Interviewer: The target is a transferase from Gammaproteobacteria, possibly one domain of it: MRGFVNFLIRKIKKDPDYKLDEDISLIALLEILFRRFFALLNGVFRQLLLLRKPGFWFISRGVSLLASSKLEVNGVVTIGKNVTLDAMSKNGIRLGSNITIPDNCFFRCTGVISDIGEGLIVGDNTGFGHNNFINAQGGVVIGCDVIIGPYVNILAENHNFGDSTIPIRKQGVTRKGIIIESDVWIGAGVSILDGVKIGKGTVIGAGSIVTKSIPEYSIALGNPCKVIKSRK

The starting binder is a nanobody: EVQLVESGGGLVQPGRSLTLSCAASGFTVYDYKMGWYRQAPGKQRELVAAILGDLLFYADSVKGRFTISRDNAKNSIYLQMNSLRPEDTALYYCARLGYGVLSDRVDVWGQGTQVTVSS

Modelled complex:
Amino acid sequence: MRGFVNFLIRKIKKDPDYKLDEDISLIALLEILFRRFFALLNGVFRQLLLLRKPGFWFISRGVSLLASSKLEVNGVVTIGKNVTLDAMSKNGIRLGSNITIPDNCFFRCTGVISDIGEGLIVGDNTGFGHNNFINAQGGVVIGCDVIIGPYVNILAENHNFGDSTIPIRKQGVTRKGIIIESDVWIGAGVSILDGVKIGKGTVIGAGSIVTKSIPEYSIALGNPCKVIKSRK
Amino acid sequence: EVQLVESGGGLVQPGRSLTLSCAASGFTVYDYKMGWYRQAPGKQRELVAAILGDLLFYADSVKGRFTISRDNAKNSIYLQMNSLRPEDTALYYCARLGYGVLSDRVDVWGQGTQVTVSS
């Protein structure tokens, strides 16, 4: 029983050494496989409704795809429950392969219809956490092999407030964008503000508020987030 | 004063290779999206390759043949051009792209270096 499941997963994932945890009950395993199968069917159905050639999109229920003609996926994607992907932007949402967007993520590009955002680009093998929020109006570029914890906010837009004589809402916005380079680990509950570049190989401690760019291969944390050590 | 100075152009035979260099002053190349553009006679200037952090972008016409790279210590970017073809003949420009991480607007141009691919 388990041997057949191991064989099947090894072929699908192209991982000859894959092995199920021995503590998984057969009933739990069948439930997982059943949910994955129906997510794949839903993914095929959603792509056909969009007049697309179906790819391996595992889409859970409650997923909202806005401006989906501007959503590109270059491979396998897994999308959890109640995810919103708003691709209304100049560059859309472009995902590589082996991307996981877990439950309750909200990736927003629109802003306002009169001034749509720049968009979101995500490299291969990047995993998001539950309840991630991305405001990609100023542009967000996330590299490959990035690990993002739950409840992370990536906020690529800033309200101007320099003139105390008029309401902040009437002072416009600044949209510099955010870059998260490859091989970065962002801890749970981190907020990343507009104009920040997080260098390759950096670790950001949970709960940090990243207000300034962080060099490559750093360990950084705090509010405001500061480098405490180099990994090299 | 922000400046970009290209070098490494010249006359080469088809199928050969050439490396272009761009030395930057007045700013740090790592902090910006940097690119190589080219302009063939009678045509518009077009993007060839760009680098942003550790992310690389290429025009379809040069994928697999050209490689953009950056040397932070020398504050320079490079374009390695392999398997050159006559249609690659152009004036090549180094550029710093401007406002916005996904912007395609150039805010600083280099002077250009000529690449001629001819038998």

Where do they meet?

Designer: All structures and binding outcomes here are computed rather than measured. Numbering is sequential along each chain, with no antibody scheme. The site combines strands bearing the target's Ile121, Val141 and Ile179 with loops rich in glycine and charged residues. In the binder, Tyr30 of CDR1 hydrogen-bonds to target Glu181 and Lys197, CDR2 lies against target Val141, Ile179 and Glu181, and Val101 and Leu102 of CDR3 cover the area around target Gly139.

Interviewer: What does p.Leu55Thr do to the binder?

Designer: Leu55, in CDR2, rests against the target's Val141. The mutant is inferior by the score to the parent sequence, meaning the best design so far. It has no reliable modelled pose, so contacts cannot explain the result. Leucine stays.

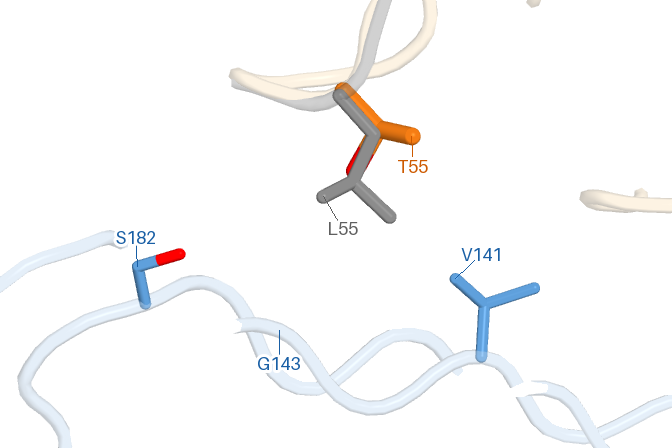
Mutation p.Leu55Thr, overlaid on the parent's pose, with the old side chain gray, the new one orange, and target Val141, Gly143 and Ser182 blue. Dashes in these pictures mark polar contacts in a single prediction; only those that persist from model to model count as bonds in the text.

Interviewer: And next door, p.Asp54His?

Designer: Asp54 makes backbone-mediated hydrogen bonds with target Glu181 and Ser182 and touches Lys200, though it sits near Glu181's like charge. The predicted effect is negative, and the mutation is dropped. The mutant cannot be placed with confidence, but a ring may be too bulky here.

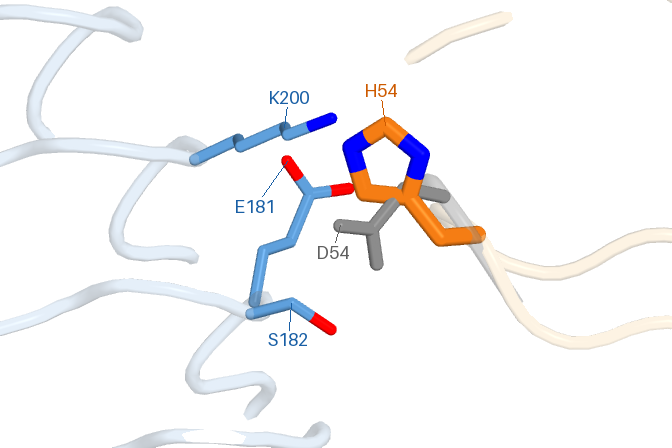
Mutation p.Asp54His beside target Glu181, Ser182 and Lys200.

Interviewer: How about p.Tyr99Glu, in CDR3?

Designer: Tyr99 leans on the target's Arg175. This mutant is superior by the score and becomes the parent sequence. Glu99 only grazes target Lys176, with no salt bridge modelled. An acid may suit that positively charged loop, although so little contact leaves the reason uncertain.

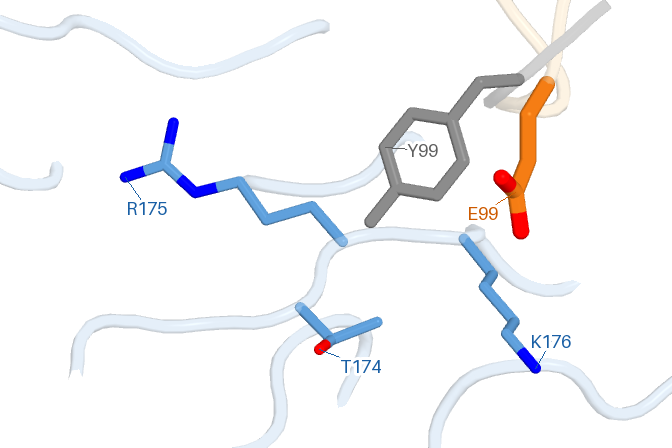
Mutation p.Tyr99Glu with target Thr174, Arg175 and Lys176.

Interviewer: What happens with p.Gly100Trp?

Designer: Gly100, also in CDR3, lightly brushes target Arg175 and Lys176. The predicted effect is strongly negative, so glycine remains. No dependable pose emerges. The loop may lack room for tryptophan, or need a backbone shape that glycine adopts easily.

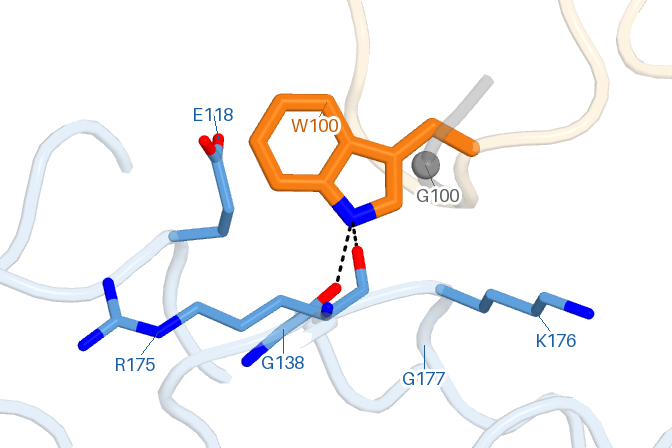
Mutation p.Gly100Trp among target Glu118, Gly138, Arg175, Lys176 and Gly177.

Interviewer: And p.Val101Asp?

Designer: In this parent, Val101 nestles against target Val141, Gly177, Ile178 and Ile179, and its backbone hydrogen-bonds to that of Lys176. The mutant is far inferior by the score and is set aside. Its placement is uncertain, but burying a charge against a nonpolar surface is probably costly.

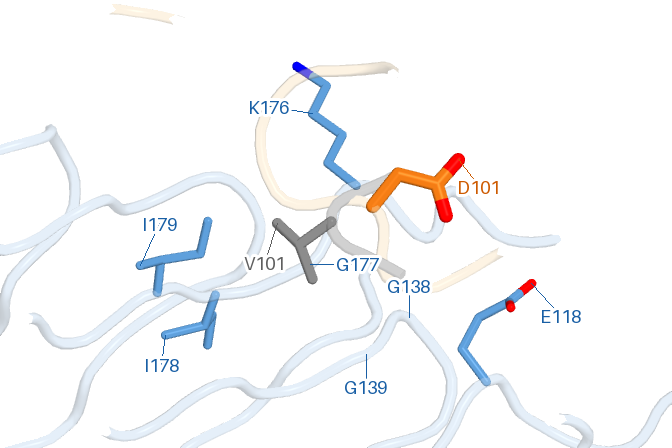
Mutation p.Val101Asp with target residues including Lys176, Gly177, Ile178 and Ile179.

Interviewer: Back in CDR2, what does p.Leu55Gln give?

Designer: Leu55 still touches target Val141. The predicted effect is about neutral, and the parent sequence stands. Gln55 keeps the same contact, which suggests that this spot can accommodate a polar side chain.

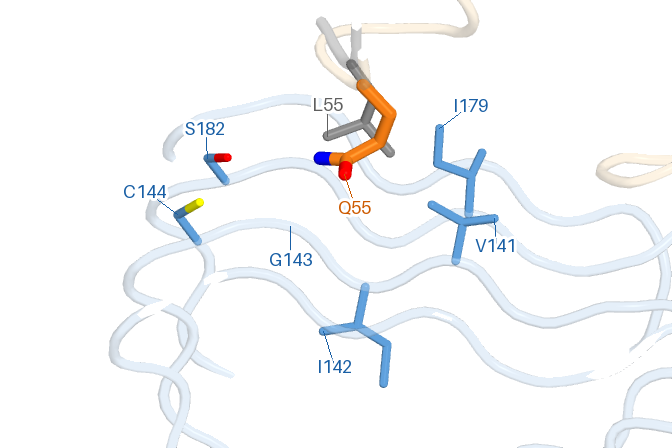
Mutation p.Leu55Gln near target residues including Val141, Gly143 and Ile179.

Interviewer: What about p.Leu52Val?

Designer: Leu52, in CDR2, lies against the target's Ile179. The mutant is superior by the score, so Val52 is carried forward with Glu99. Valine keeps that contact, and others appear: binder Leu55 reaches target Gly143, and binder Phe57 meets target Ile121. The shorter side chain may let the neighbouring residues settle closer to the strands.

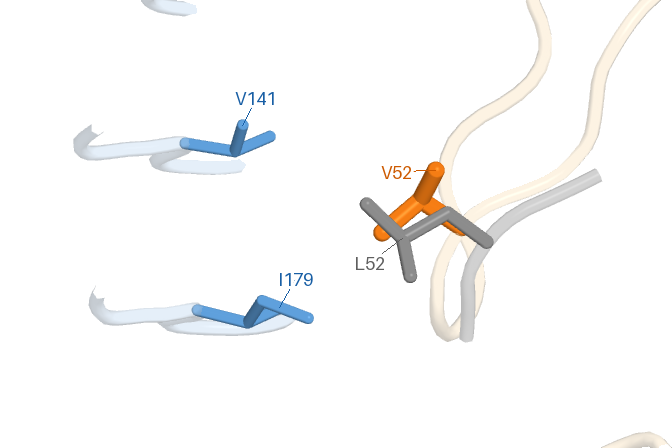
Mutation p.Leu52Val with target Val141 and Ile179.

Interviewer: How does p.Asp54Glu fare?

Designer: Asp54 now touches target Glu181 and Ser182, with a backbone hydrogen bond to the former and bonds to both the backbone and side chain of the latter. The predicted effect is negative, and aspartate stays. Glu54 gains a salt bridge with target Lys200 but loses the Ser182 bonds, and remains near Glu181's charge. Binder Val52 also loses target Ile179, and binder Leu55 loses target Gly143. The extra length seems to disturb the fit more than a salt bridge can repay.

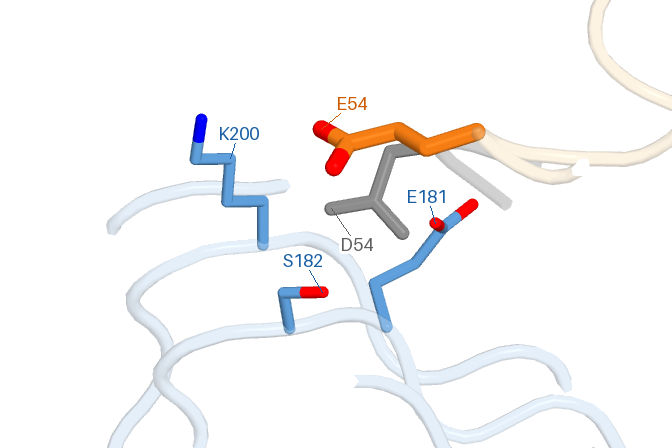
Mutation p.Asp54Glu beside target Glu181, Ser182 and Lys200.

Interviewer: And in CDR1, p.Asp31Phe?

Designer: Asp31 has only glancing contact with the target's Lys197. The mutant is inferior by the score and is not kept. Phe31 lies against that lysine and makes a backbone hydrogen bond to it, so the contacts do not explain the decline. Possibly an acid near the lysine is worth more than a ring.

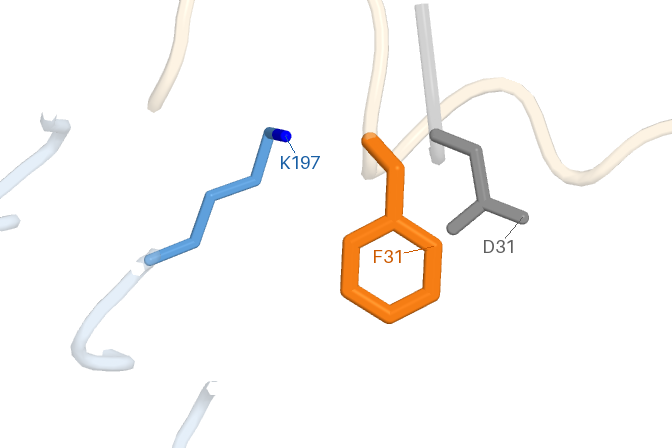
Mutation p.Asp31Phe with target Lys197.

Interviewer: What does p.Leu55Thr do in the current parent sequence?

Designer: Here Leu55 touches target Val141 and Gly143. The predicted effect is strongly positive, and Thr55 joins the parent sequence. Threonine touches only Val141, so its contacts do not account for the gain. The same mutation is unfavorable in the starting binder, which lacks Val52 and Glu99. Nearby Val52 may position CDR2 so that a small, branched residue fits, but no mutant separates its influence from that of Glu99.

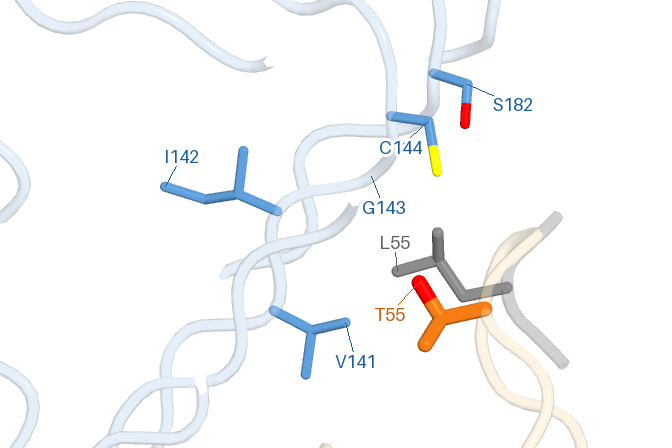
Mutation p.Leu55Thr with target Val141, Ile142, Gly143, Cys144 and Ser182.

Interviewer: How about p.Asp54Arg?

Designer: Asp54 retains its hydrogen bonds to target Ser182 and Glu181, close to the latter's negative charge. The mutant is far inferior by the score, leaving the parent unchanged. There is no trustworthy pose to inspect. Arginine would remove the charge repulsion, but is probably too long for this position.

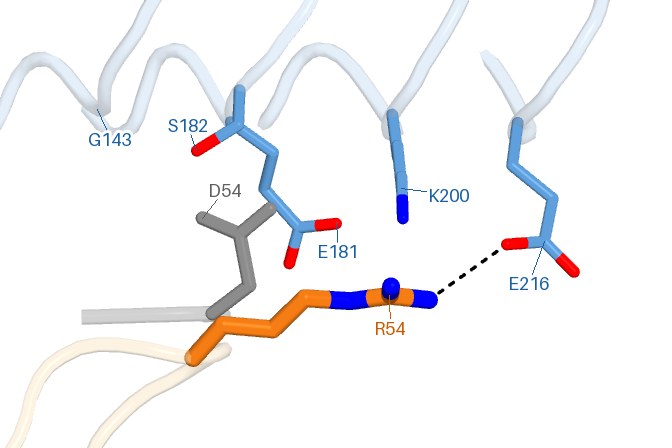
Mutation p.Asp54Arg among target Gly143, Glu181, Ser182, Lys200 and Glu216.

Interviewer: What does p.Val101Asp do in this background?

Designer: Val101 sits against target Gly139, Gly177 and Ile179, still bonded backbone to backbone with Lys176. The predicted effect is again strongly negative, and valine is retained. The pose is unresolved, but the result in both backgrounds suggests that this patch tolerates an acid poorly.

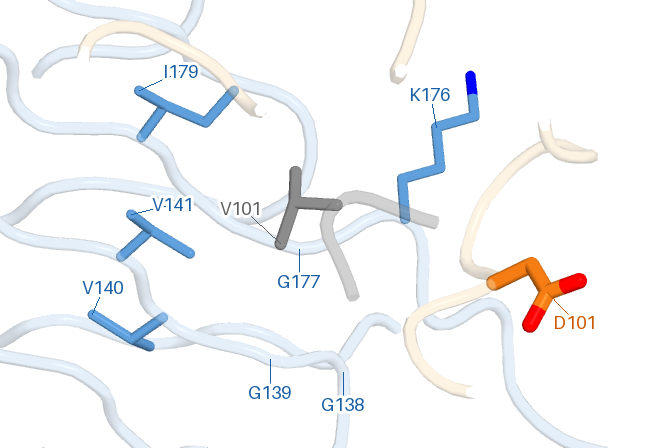
Mutation p.Val101Asp, overlaid on the parent's pose, with target residues including Gly139, Lys176, Gly177 and Ile179.

Interviewer: And p.Asp54Trp?

Designer: Asp54 has the same partners, target Glu181 and Ser182. By the score, this mutant is far inferior, and it is discarded. Trp54 still touches Glu181 and keeps the backbone bond, but loses Ser182, while binder Tyr30 no longer rests against Glu181. The large ring probably disrupts the fit beyond its own position.

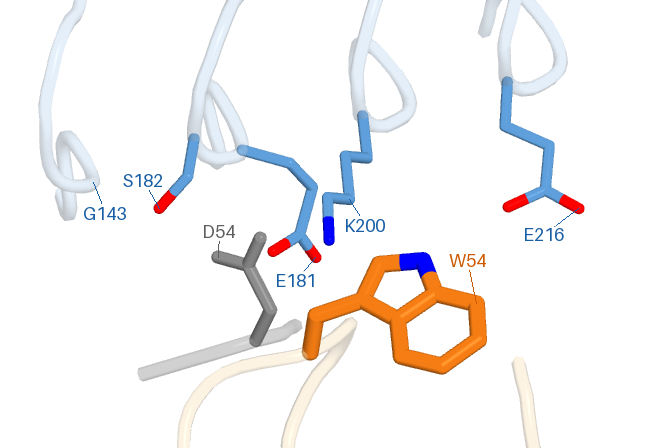
Mutation p.Asp54Trp among target Gly143, Glu181, Ser182, Lys200 and Glu216.

Interviewer: What about p.Asp54Glu, now with Thr55 beside it?

Designer: Asp54 again starts out hydrogen-bonded to target Glu181 and Ser182. The predicted effect is strongly negative, so aspartate remains. This time Glu54 preserves those bonds and adds contact with target Lys200, yet binder Tyr30 loses its packing against Glu181. The contacts hardly explain so large a drop, but they suggest that the hydrogen bonds are not enough without a short side chain.

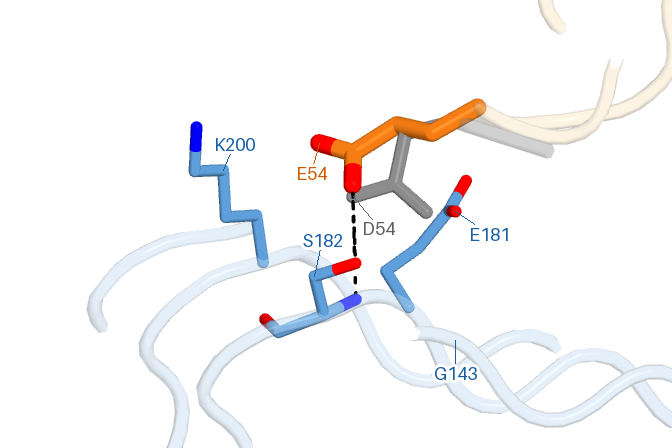
Mutation p.Asp54Glu with target Gly143, Glu181, Ser182 and Lys200.

Interviewer: Which design comes out best overall?

Designer: The one carrying p.Leu52Val + p.Leu55Thr + p.Tyr99Glu. It is far superior to the start by the score, and its interface is predicted with confidence. Its sequence is: EVQLVESGGGLVQPGRSLTLSCAASGFTVYDYKMGWYRQAPGKQRELVAAIVGDTLFYADSVKGRFTISRDNAKNSIYLQMNSLRPEDTALYYCARLGEGVLSDRVDVWGQGTQVTVSS

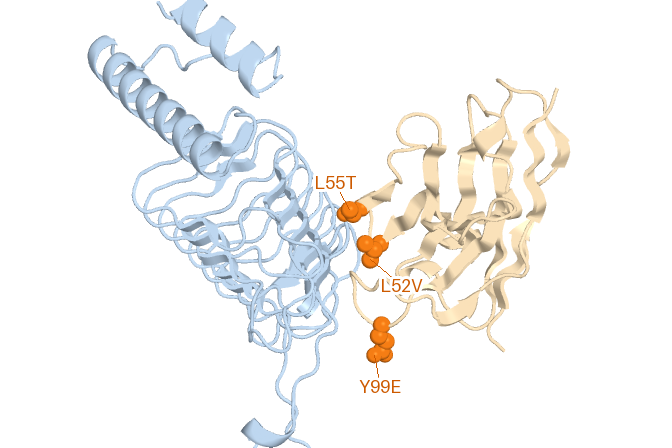
The whole final complex, with the target pale blue, the binder pale orange, and side chains that differ from the start as orange spheres.

Interviewer: So what does this target want from a binder?

Designer: The predictions favor compact side chains over the target's hydrophobic strands. Binder Val52 covers target Val141 and Ile179, and binder Thr55 meets Val141, though threonine is favored only in the background containing Val52 and Glu99. In CDR3, they favor nonpolar Val101 against target Gly139, Gly177 and Ile179, glycine at 100, and glutamate over tyrosine at 99, near the basic loop. At the polar edge, short Asp54, bonded to target Glu181 and Ser182, outranks every replacement tried despite the neighbouring like charge.

The modelled interface also relies on binder Tyr30 against target Glu181 and Lys197, binder Phe57 against target Ile121, and binder Leu102 in a patch including target Asn91, Ile121 and Val141. No mutant tests these aromatic and nonpolar residues.

The predictions argue against larger residues at binder position 54, tryptophan at 100, aspartate at 101 and phenylalanine at 31. They appear to favor a close overall fit more than any single added contact or salt bridge.